Reading an interface: a minibinder against a DUF6935 domain-containing protein

The target is a DUF6935 domain-containing protein from an Erysipelotrichia bacterium, and the sequence shown may be one domain of it.

Target sequence: MEKTFTYEKIPQNVEELKALSNLHDEYEVASLVVLVLAAYEHNVEEMINMYDYLNGPSEVSRYQRQFIDDRLKGKEYVARSYFNGTSPENNYTPEIPYSITVRDNPYSYDQEGYVTLFITSSGADSDRKVQLRKKGDQYFLWECYLWPDIRIPVKDDPWA

Starting binder, 84 residues: GSLAPSPNDTLEEKLARFEEGLEILAAVLRDGEELAKSSEFESTIRALKDIEESARAVGEEETARDARRTAGYLRNDREEYLRQ

This is the structural model for those sequences.
Amino acid sequence: MEKTFTYEKIPQNVEELKALSNLHDEYEVASLVVLVLAAYEHNVEEMINMYDYLNGPSEVSRYQRQFIDDRLKGKEYVARSYFNGTSPENNYTPEIPYSITVRDNPYSYDQEGYVTLFITSSGADSDRKVQLRKKGDQYFLWECYLWPDIRIPVKDDPWA
Amino acid sequence: GSLAPSPNDTLEEKLARFEEGLEILAAVLRDGEELAKSSEFESTIRALKDIEESARAVGEEETARDARRTAGYLRNDREEYLRQ
């Protein structure tokens, strides 16, 4: 199964993020992870607040904050690469409304209480994944794996 | 040396191992993407597992989870690197 979600804007704070979803649909929550990562280049502190909201009962530790900074500072294209219509050639610049497609596979629900969903990056040859954890009727981000090996934009590649 | 706790450790020895582990965890976070692609990958994963165990030995559950999560990041980075 796959689902496509569209959004008119990148949320600027937790209140705007809350307005987008009641967190009941795991595919929708996976798409929100992309939106929140994309907020890093606009406001790091609000991105961390929104990431913390998506983590639910789990807190964003100083080590997680350090990791996020190390993976996204100067590499904001990583998050943009998950929007449909982006490519290394257009500096991963999506059109508005933003569009994100989320997929499952036969193993997505193998671990009770968790779900692993996949999102295509226009800068990678294989989908990247997020793991969500169910609490009641809501899903929360458990582990994010949207970080590695996204091709740099053509404008920044000395060998292009 | 081993960062894993030993049954014979004094509290002082457990804390020393934990403190050494914190330094290594911070270094792995800085260099993790490169470490995932290097010949040091397997030893780095073992170190992170030992850090997880040493943190638990002194009741530092949040640090233990961060060590486990960091190992997950490196394994995932490695898998994607090898797939390409």

Every structure and every verdict on binding here is computed, and nothing has been measured in a laboratory.

What happens when the starting design takes the mutant L29->I/K37->R/N76->Q? On the binder's first helix, L29 lies against the target's Y63 and F67, and K37 forms a salt bridge with D149. On the third helix, N76 rests on Y145. The mutant comes out ahead in the prediction, so all three substitutions are carried forward. I29 now also reaches Q66, R37 keeps the salt bridge, and Q76 adds P148 and a hydrogen bond to the backbone of Y145. The longer amide at 76 probably helps, though the three changes are not tested apart.

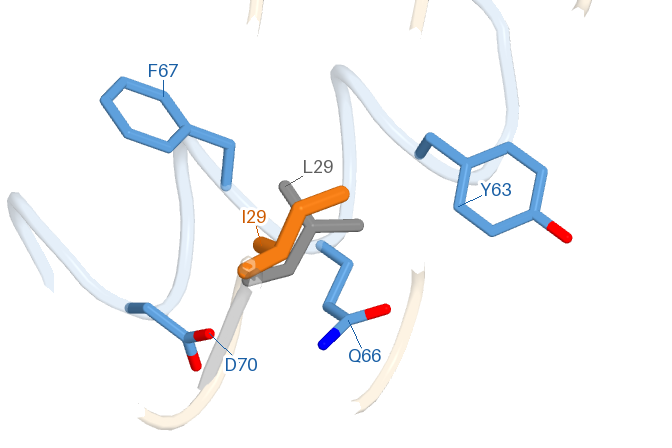
L29->I beside the target's Y63, Q66, F67 and D70, with the old side chain gray, the new one orange and the target's residues blue. Here and below, any dashes link polar atoms that lie close in one sampled model; the text counts only contacts that most of the models share.

Can the third helix be changed by R69->S/Y73->W/D77->E/Q84->H? In the best design so far, R69 pairs with the target's E143 and packs against Q64, Y73 lies among F67, Y145 and W147, and D77 forms a salt bridge with R71. Q84, in the tail, has no steady contact. This mutant is disfavored by the calculation, and its substitutions are dropped. S69 keeps only a hydrogen bond to E143, W73 keeps only F67, E77 rests on P148 instead of pairing with R71, and H84 grazes D149. The loss of two salt bridges is a likely reason.

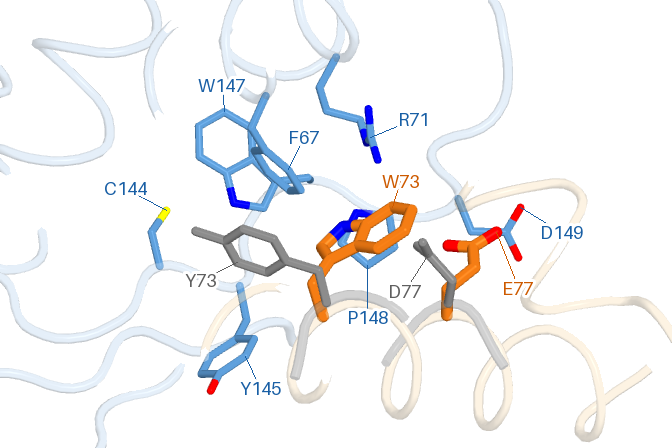
Y73->W and D77->E near the target's F67, R71, Y145, W147 and P148.

Does the best design so far tolerate I29->V/R65->F/R69->Q/Q76->K? I29 packs on the target's Y63, Q66 and F67. R65 pairs with E143, lies on W142 and hydrogen-bonds to S58 and the backbone of W142, while R69 also pairs with E143. Q76 holds Y145 and P148. The calculation strongly disfavors this mutant, so the best design stays as it was. The model finds no reliable placement for it, which leaves no new contacts to read. Removing both positive charges that face E143 may well be costly, but the four effects cannot be separated.

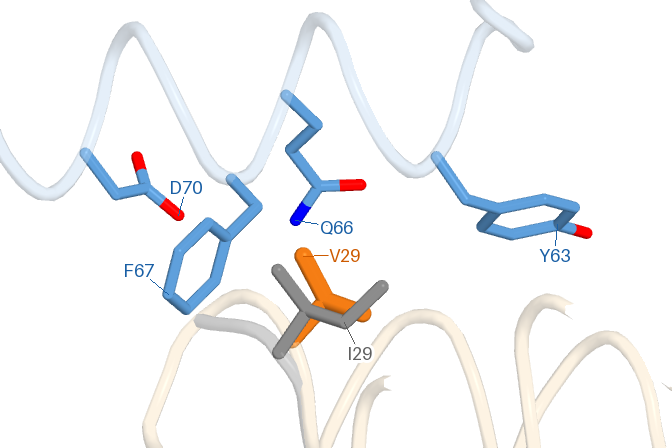
I29->V laid onto the earlier design's pose, with the target's Y63, Q66, F67 and D70.

What about L22->W/D66->S? L22, on the first helix, packs against the target's Y63. D66, on the third, touches the same tyrosine and hydrogen-bonds to S61. The mutant falls far behind in the prediction, and neither substitution is kept. Again no trustworthy pose emerges. Tryptophan is much bulkier than leucine and may crowd the space by Y63, but the change at 66 could be equally to blame.

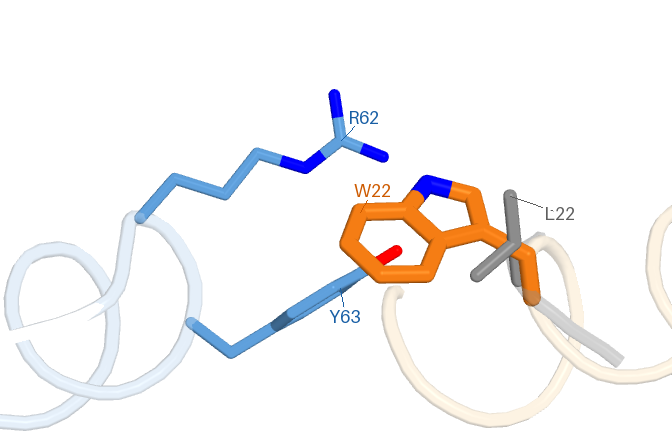
L22->W laid onto the earlier design's pose, with the target's R62 and Y63.

Would L25->E/I29->V/E33->D/E80->I suit the site? L25 and I29 both pack on the target's Y63, and I29 also covers Q66 and F67. E33 pairs with K75 and lies on R71, and E80 pairs with R128, hydrogen-bonds to S126 and touches P148 and D149. The verdict is strongly unfavorable, and the best design so far stands. E25 still touches Y63, V29 loses it, D33 only brushes R71, and I80 keeps P148 and D149 but has no charge for R128. Q84 gains a hydrogen bond to D149, which evidently does not make up the difference. A charged residue in place of greasy L25 is one plausible cause among several.

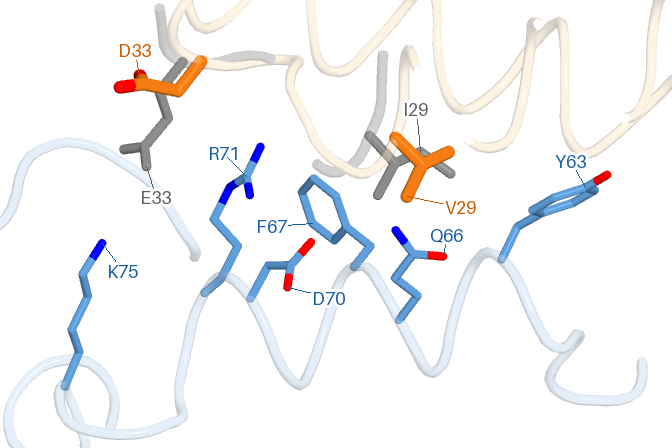
I29->V and E33->D near the target's Y63, Q66, F67, R71 and K75.

Now try E62->D/E80->Y/Y81->H, all on the third helix. E62 sits uncomfortably near the target's E59, since both are negative. E80 pairs with R128 as before, and Y81 makes only slight contact with D149. This mutant comes out behind in the prediction, and the best design is unchanged. D62 and H81 have no steady contacts. Y80 still packs on R128, P148 and D149 but cannot form the salt bridge, and the unchanged R37 loses its own pairing with D149. The missing negative charge at 80 is a reasonable suspect.

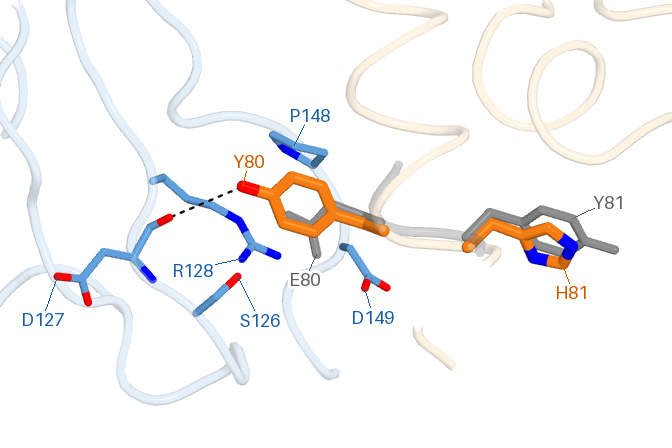
E80->Y and Y81->H near the target's S126, R128, P148 and D149.

How does A26->S/E33->L fare on the first helix? A26 bonds to the target's Q66 through its own backbone. E33 lies on R71 and pairs with K75, but the target's negative D149 is also nearby. The mutant is favored by the calculation, and both substitutions join the best design. S26 keeps the backbone bond and adds one from its side chain to Q66. L33 gives up K75 and packs on R71 and D149. Relieving the repulsion between E33 and D149 may be worth more than the lost salt bridge, though the serine could share the credit.

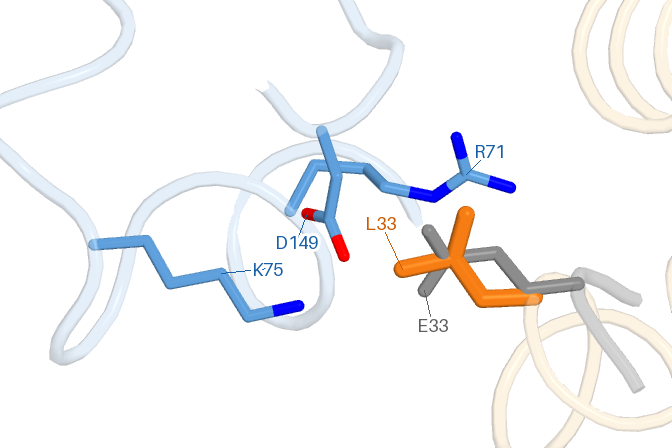
E33->L near the target's R71, K75 and D149.

Is the third helix open to Y73->F/Q76->N/D77->N? Y73 packs among the target's F67, Y145 and W147, Q76 holds Y145 and P148, and D77 pairs with R71. The mutant drops far behind in the prediction, so none of it is kept. F73 touches F67, R71 and W147 but not Y145, N76 keeps only Y145, and N77 shifts to P148. Some unchanged residues lose contacts too, including the salt bridge from R65 to E143. Asparagine at 77 has no charge to offer R71, which probably contributes.

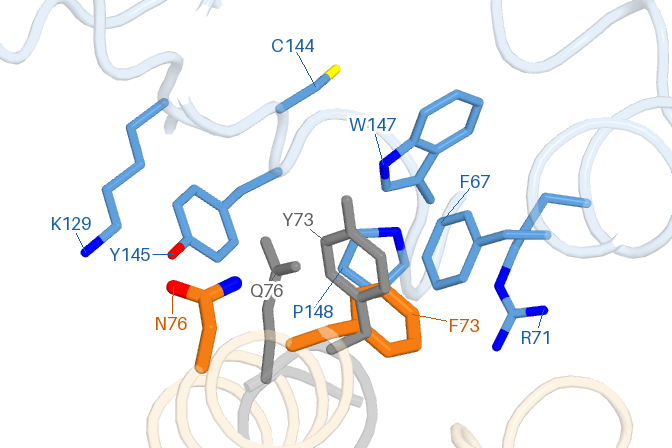
Y73->F and Q76->N near the target's F67, R71, C144, Y145, W147 and P148.

Can the best design so far take L33->W/D66->E? L33 packs on the target's R71 and D149, and D66 touches Y63 and hydrogen-bonds to S61. The calculation comes down heavily against the pair, and both are discarded. With no dependable pose, there are no contacts to explain the result. Both new side chains are larger than the old, so crowding is possible, but the model does not show which matters.

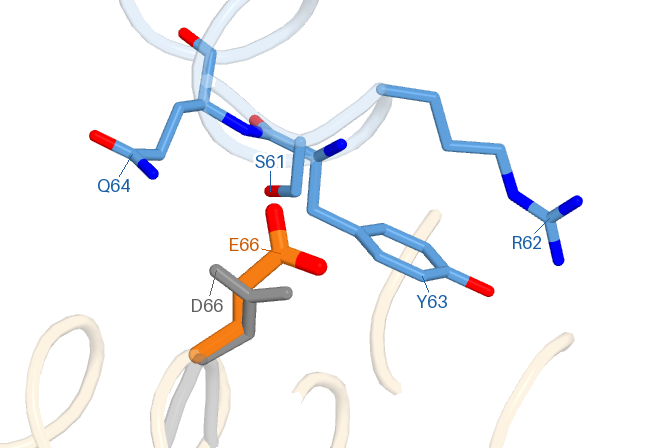
D66->E laid onto the earlier design's pose, with the target's S61, R62, Y63 and Q64.

What does S26->Q/Y73->V do? S26 bonds to the target's Q66 through both backbone and side chain, and Y73 sits among F67, Y145 and W147. The mutant is disfavored by the calculation, and the best design so far remains. Q26 keeps only the backbone bond. V73 touches F67, W147 and P148 but loses Y145. Around it, Q76 trades its hold on Y145 for a hydrogen bond to S126, and R65 loses its bond to S58. Valine is smaller than tyrosine and not aromatic, so it likely fills this pocket less well.

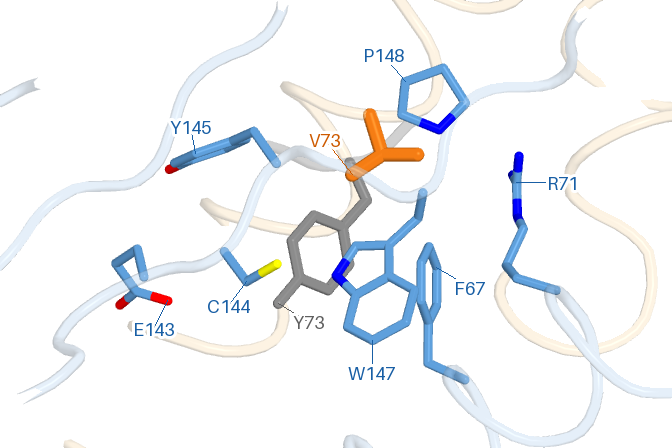
Y73->V near the target's F67, Y145, W147 and P148.

And R37->E/D66->A/R69->T/Y73->E? R37 pairs with the target's D149, D66 bonds to S61, R69 pairs with E143, and Y73 lies against F67, Y145 and W147. This mutant ends up far behind in the prediction and is set aside. No pose can be relied on. E37 would put a negative charge where a positive one met D149, a likely source of repulsion, although any of the four could do harm.

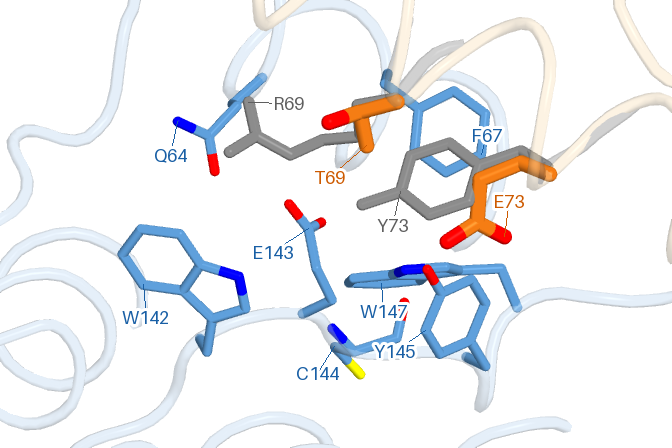
Y73->E and R69->T laid onto the earlier design's pose, with the target's Q64, F67, E143, Y145 and W147.

Consider R30->L/L33->M/E62->D/Y73->D. R30 only grazes the target's Q66 and D70, L33 packs on R71 and D149, E62 is still close to the like-charged E59, and Y73 keeps its aromatic surroundings. The mutant is strongly disfavored, and the best design does not change. The model again gives no firm placement. Aspartate at 73 swaps a large ring for a small charged group among aromatic residues, which is probably unwelcome there.

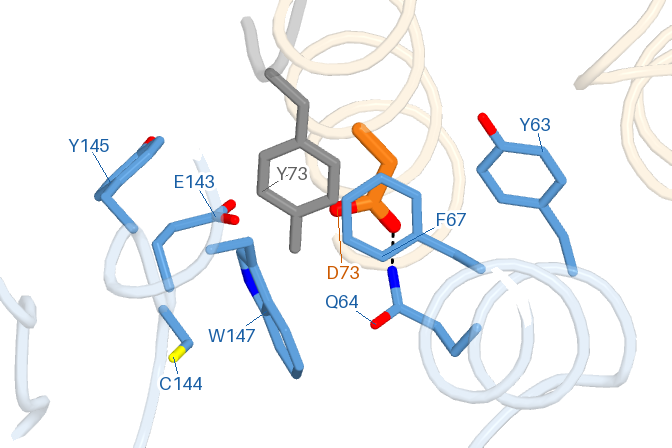
Y73->D near the target's F67, C144, Y145 and W147.

What of I24->V/I45->L/E62->Q/T70->N? I24, I45 and T70 have no steady contact with the target, while E62 faces E59. The mutant comes out ahead in the prediction, and all four substitutions are carried forward. Q62 now packs on E59 and S61, and N70 lightly touches F67. Y73, itself unchanged, gains hydrogen bonds to W147 and the backbone of C144, while S26 loses its side-chain bond to Q66. Removing the like charge opposite E59 is the likeliest help, but the other three are not ruled out.

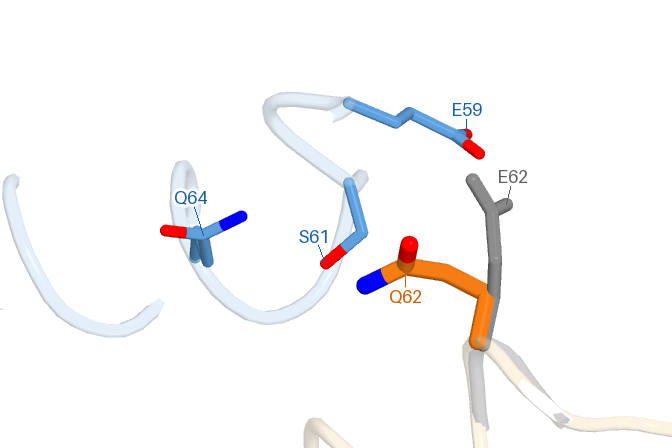
E62->Q near the target's E59, S61 and Q64.

Can R37->V/E80->P replace two charged residues? R37 pairs with the target's D149, and E80 pairs with R128 and packs on P148. The prediction puts this mutant far behind, and the best design so far holds. Neither V37 nor P80 keeps a steady contact. Both salt bridges vanish, since neither new side chain carries a charge, and that fits the result.

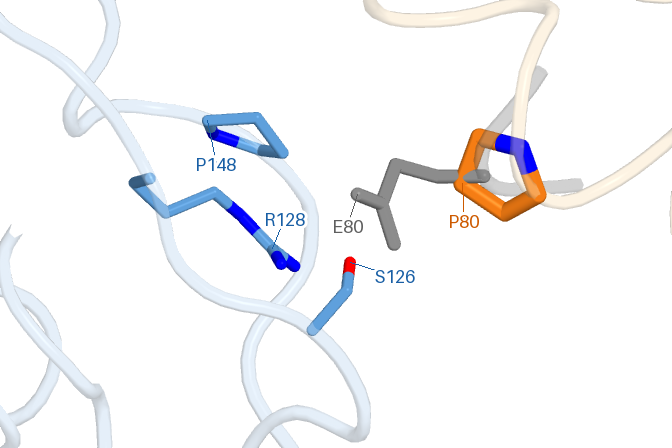
E80->P near the target's S126, R128 and P148.

Finally, does Q62->H/Y73->M/Q76->L work? Q62 packs on the target's E59 and S61. Y73 lies against F67, Y145 and W147 and hydrogen-bonds to W147 and the backbone of C144. Q76 packs on Y145 and P148 and bonds to the backbone of Y145. The mutant is strongly disfavored by the calculation and is not kept. No settled pose appears. Methionine and leucine cannot replace the side-chain hydrogen bonds at 73 and 76, which may be part of the cause.

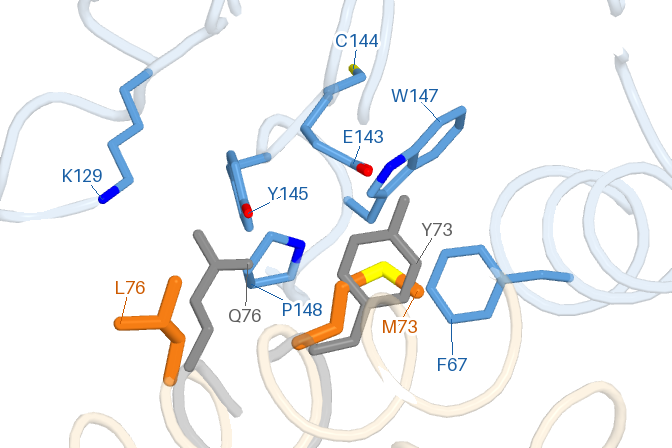
Y73->M and Q76->L laid onto the earlier design's pose, with the target's F67, C144, Y145, W147 and P148.

The overall best is therefore the design carrying L29->I/K37->R/N76->Q, A26->S/E33->L and I24->V/I45->L/E62->Q/T70->N, and the calculation favors it over the start by a large margin.

Final binder sequence: GSLAPSPNDTLEEKLARFEEGLEVLSAVIRDGLELARSSEFESTLRALKDIEESARAVGEEQTARDARRNAGYLRQDREEYLRQ

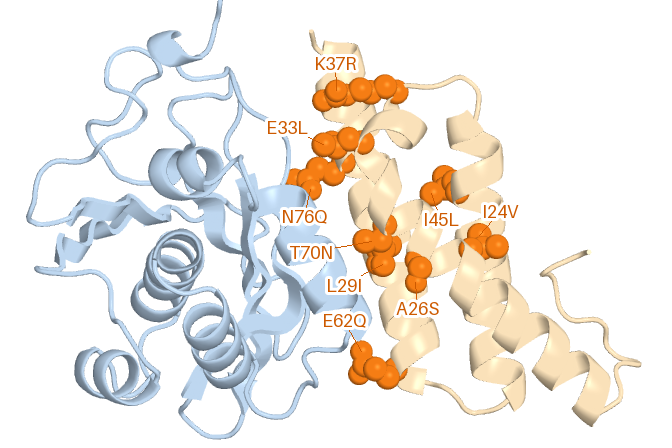
The whole final complex, with the target in pale blue, the binder in pale orange and the side chains that differ from the start as orange spheres.

What does this target want from a binder? The predictions favor a greasy face on the first helix, with leucine at 22 and 25 and isoleucine at 29 against the target's Y63, Q66 and F67. At 33, leucine is favored over glutamate, while aspartate, tryptophan and methionine all appear in mutants that fall behind. Serine at 26 does better than glutamine, though each was tried in company.

They also favor charges matched to the target: arginine at 37 for D149, arginines at 65 and 69 for E143, aspartate at 77 for R71 and glutamate at 80 for R128. Aspartate at 66, by S61 and Y63, is best left alone. At 62, neutral glutamine looks better than an acid beside E59.

Position 73 calls for tyrosine: tryptophan, phenylalanine, valine, methionine and both acids all come with losses. Position 76 favors glutamine, which reaches Y145 and P148. What to avoid is removing or reversing a paired charge, placing an acid near E59 or D149, and putting a charge in the greasy patch. Because the substitutions were always made in groups, these are leanings of the predictions, not proof for any single residue.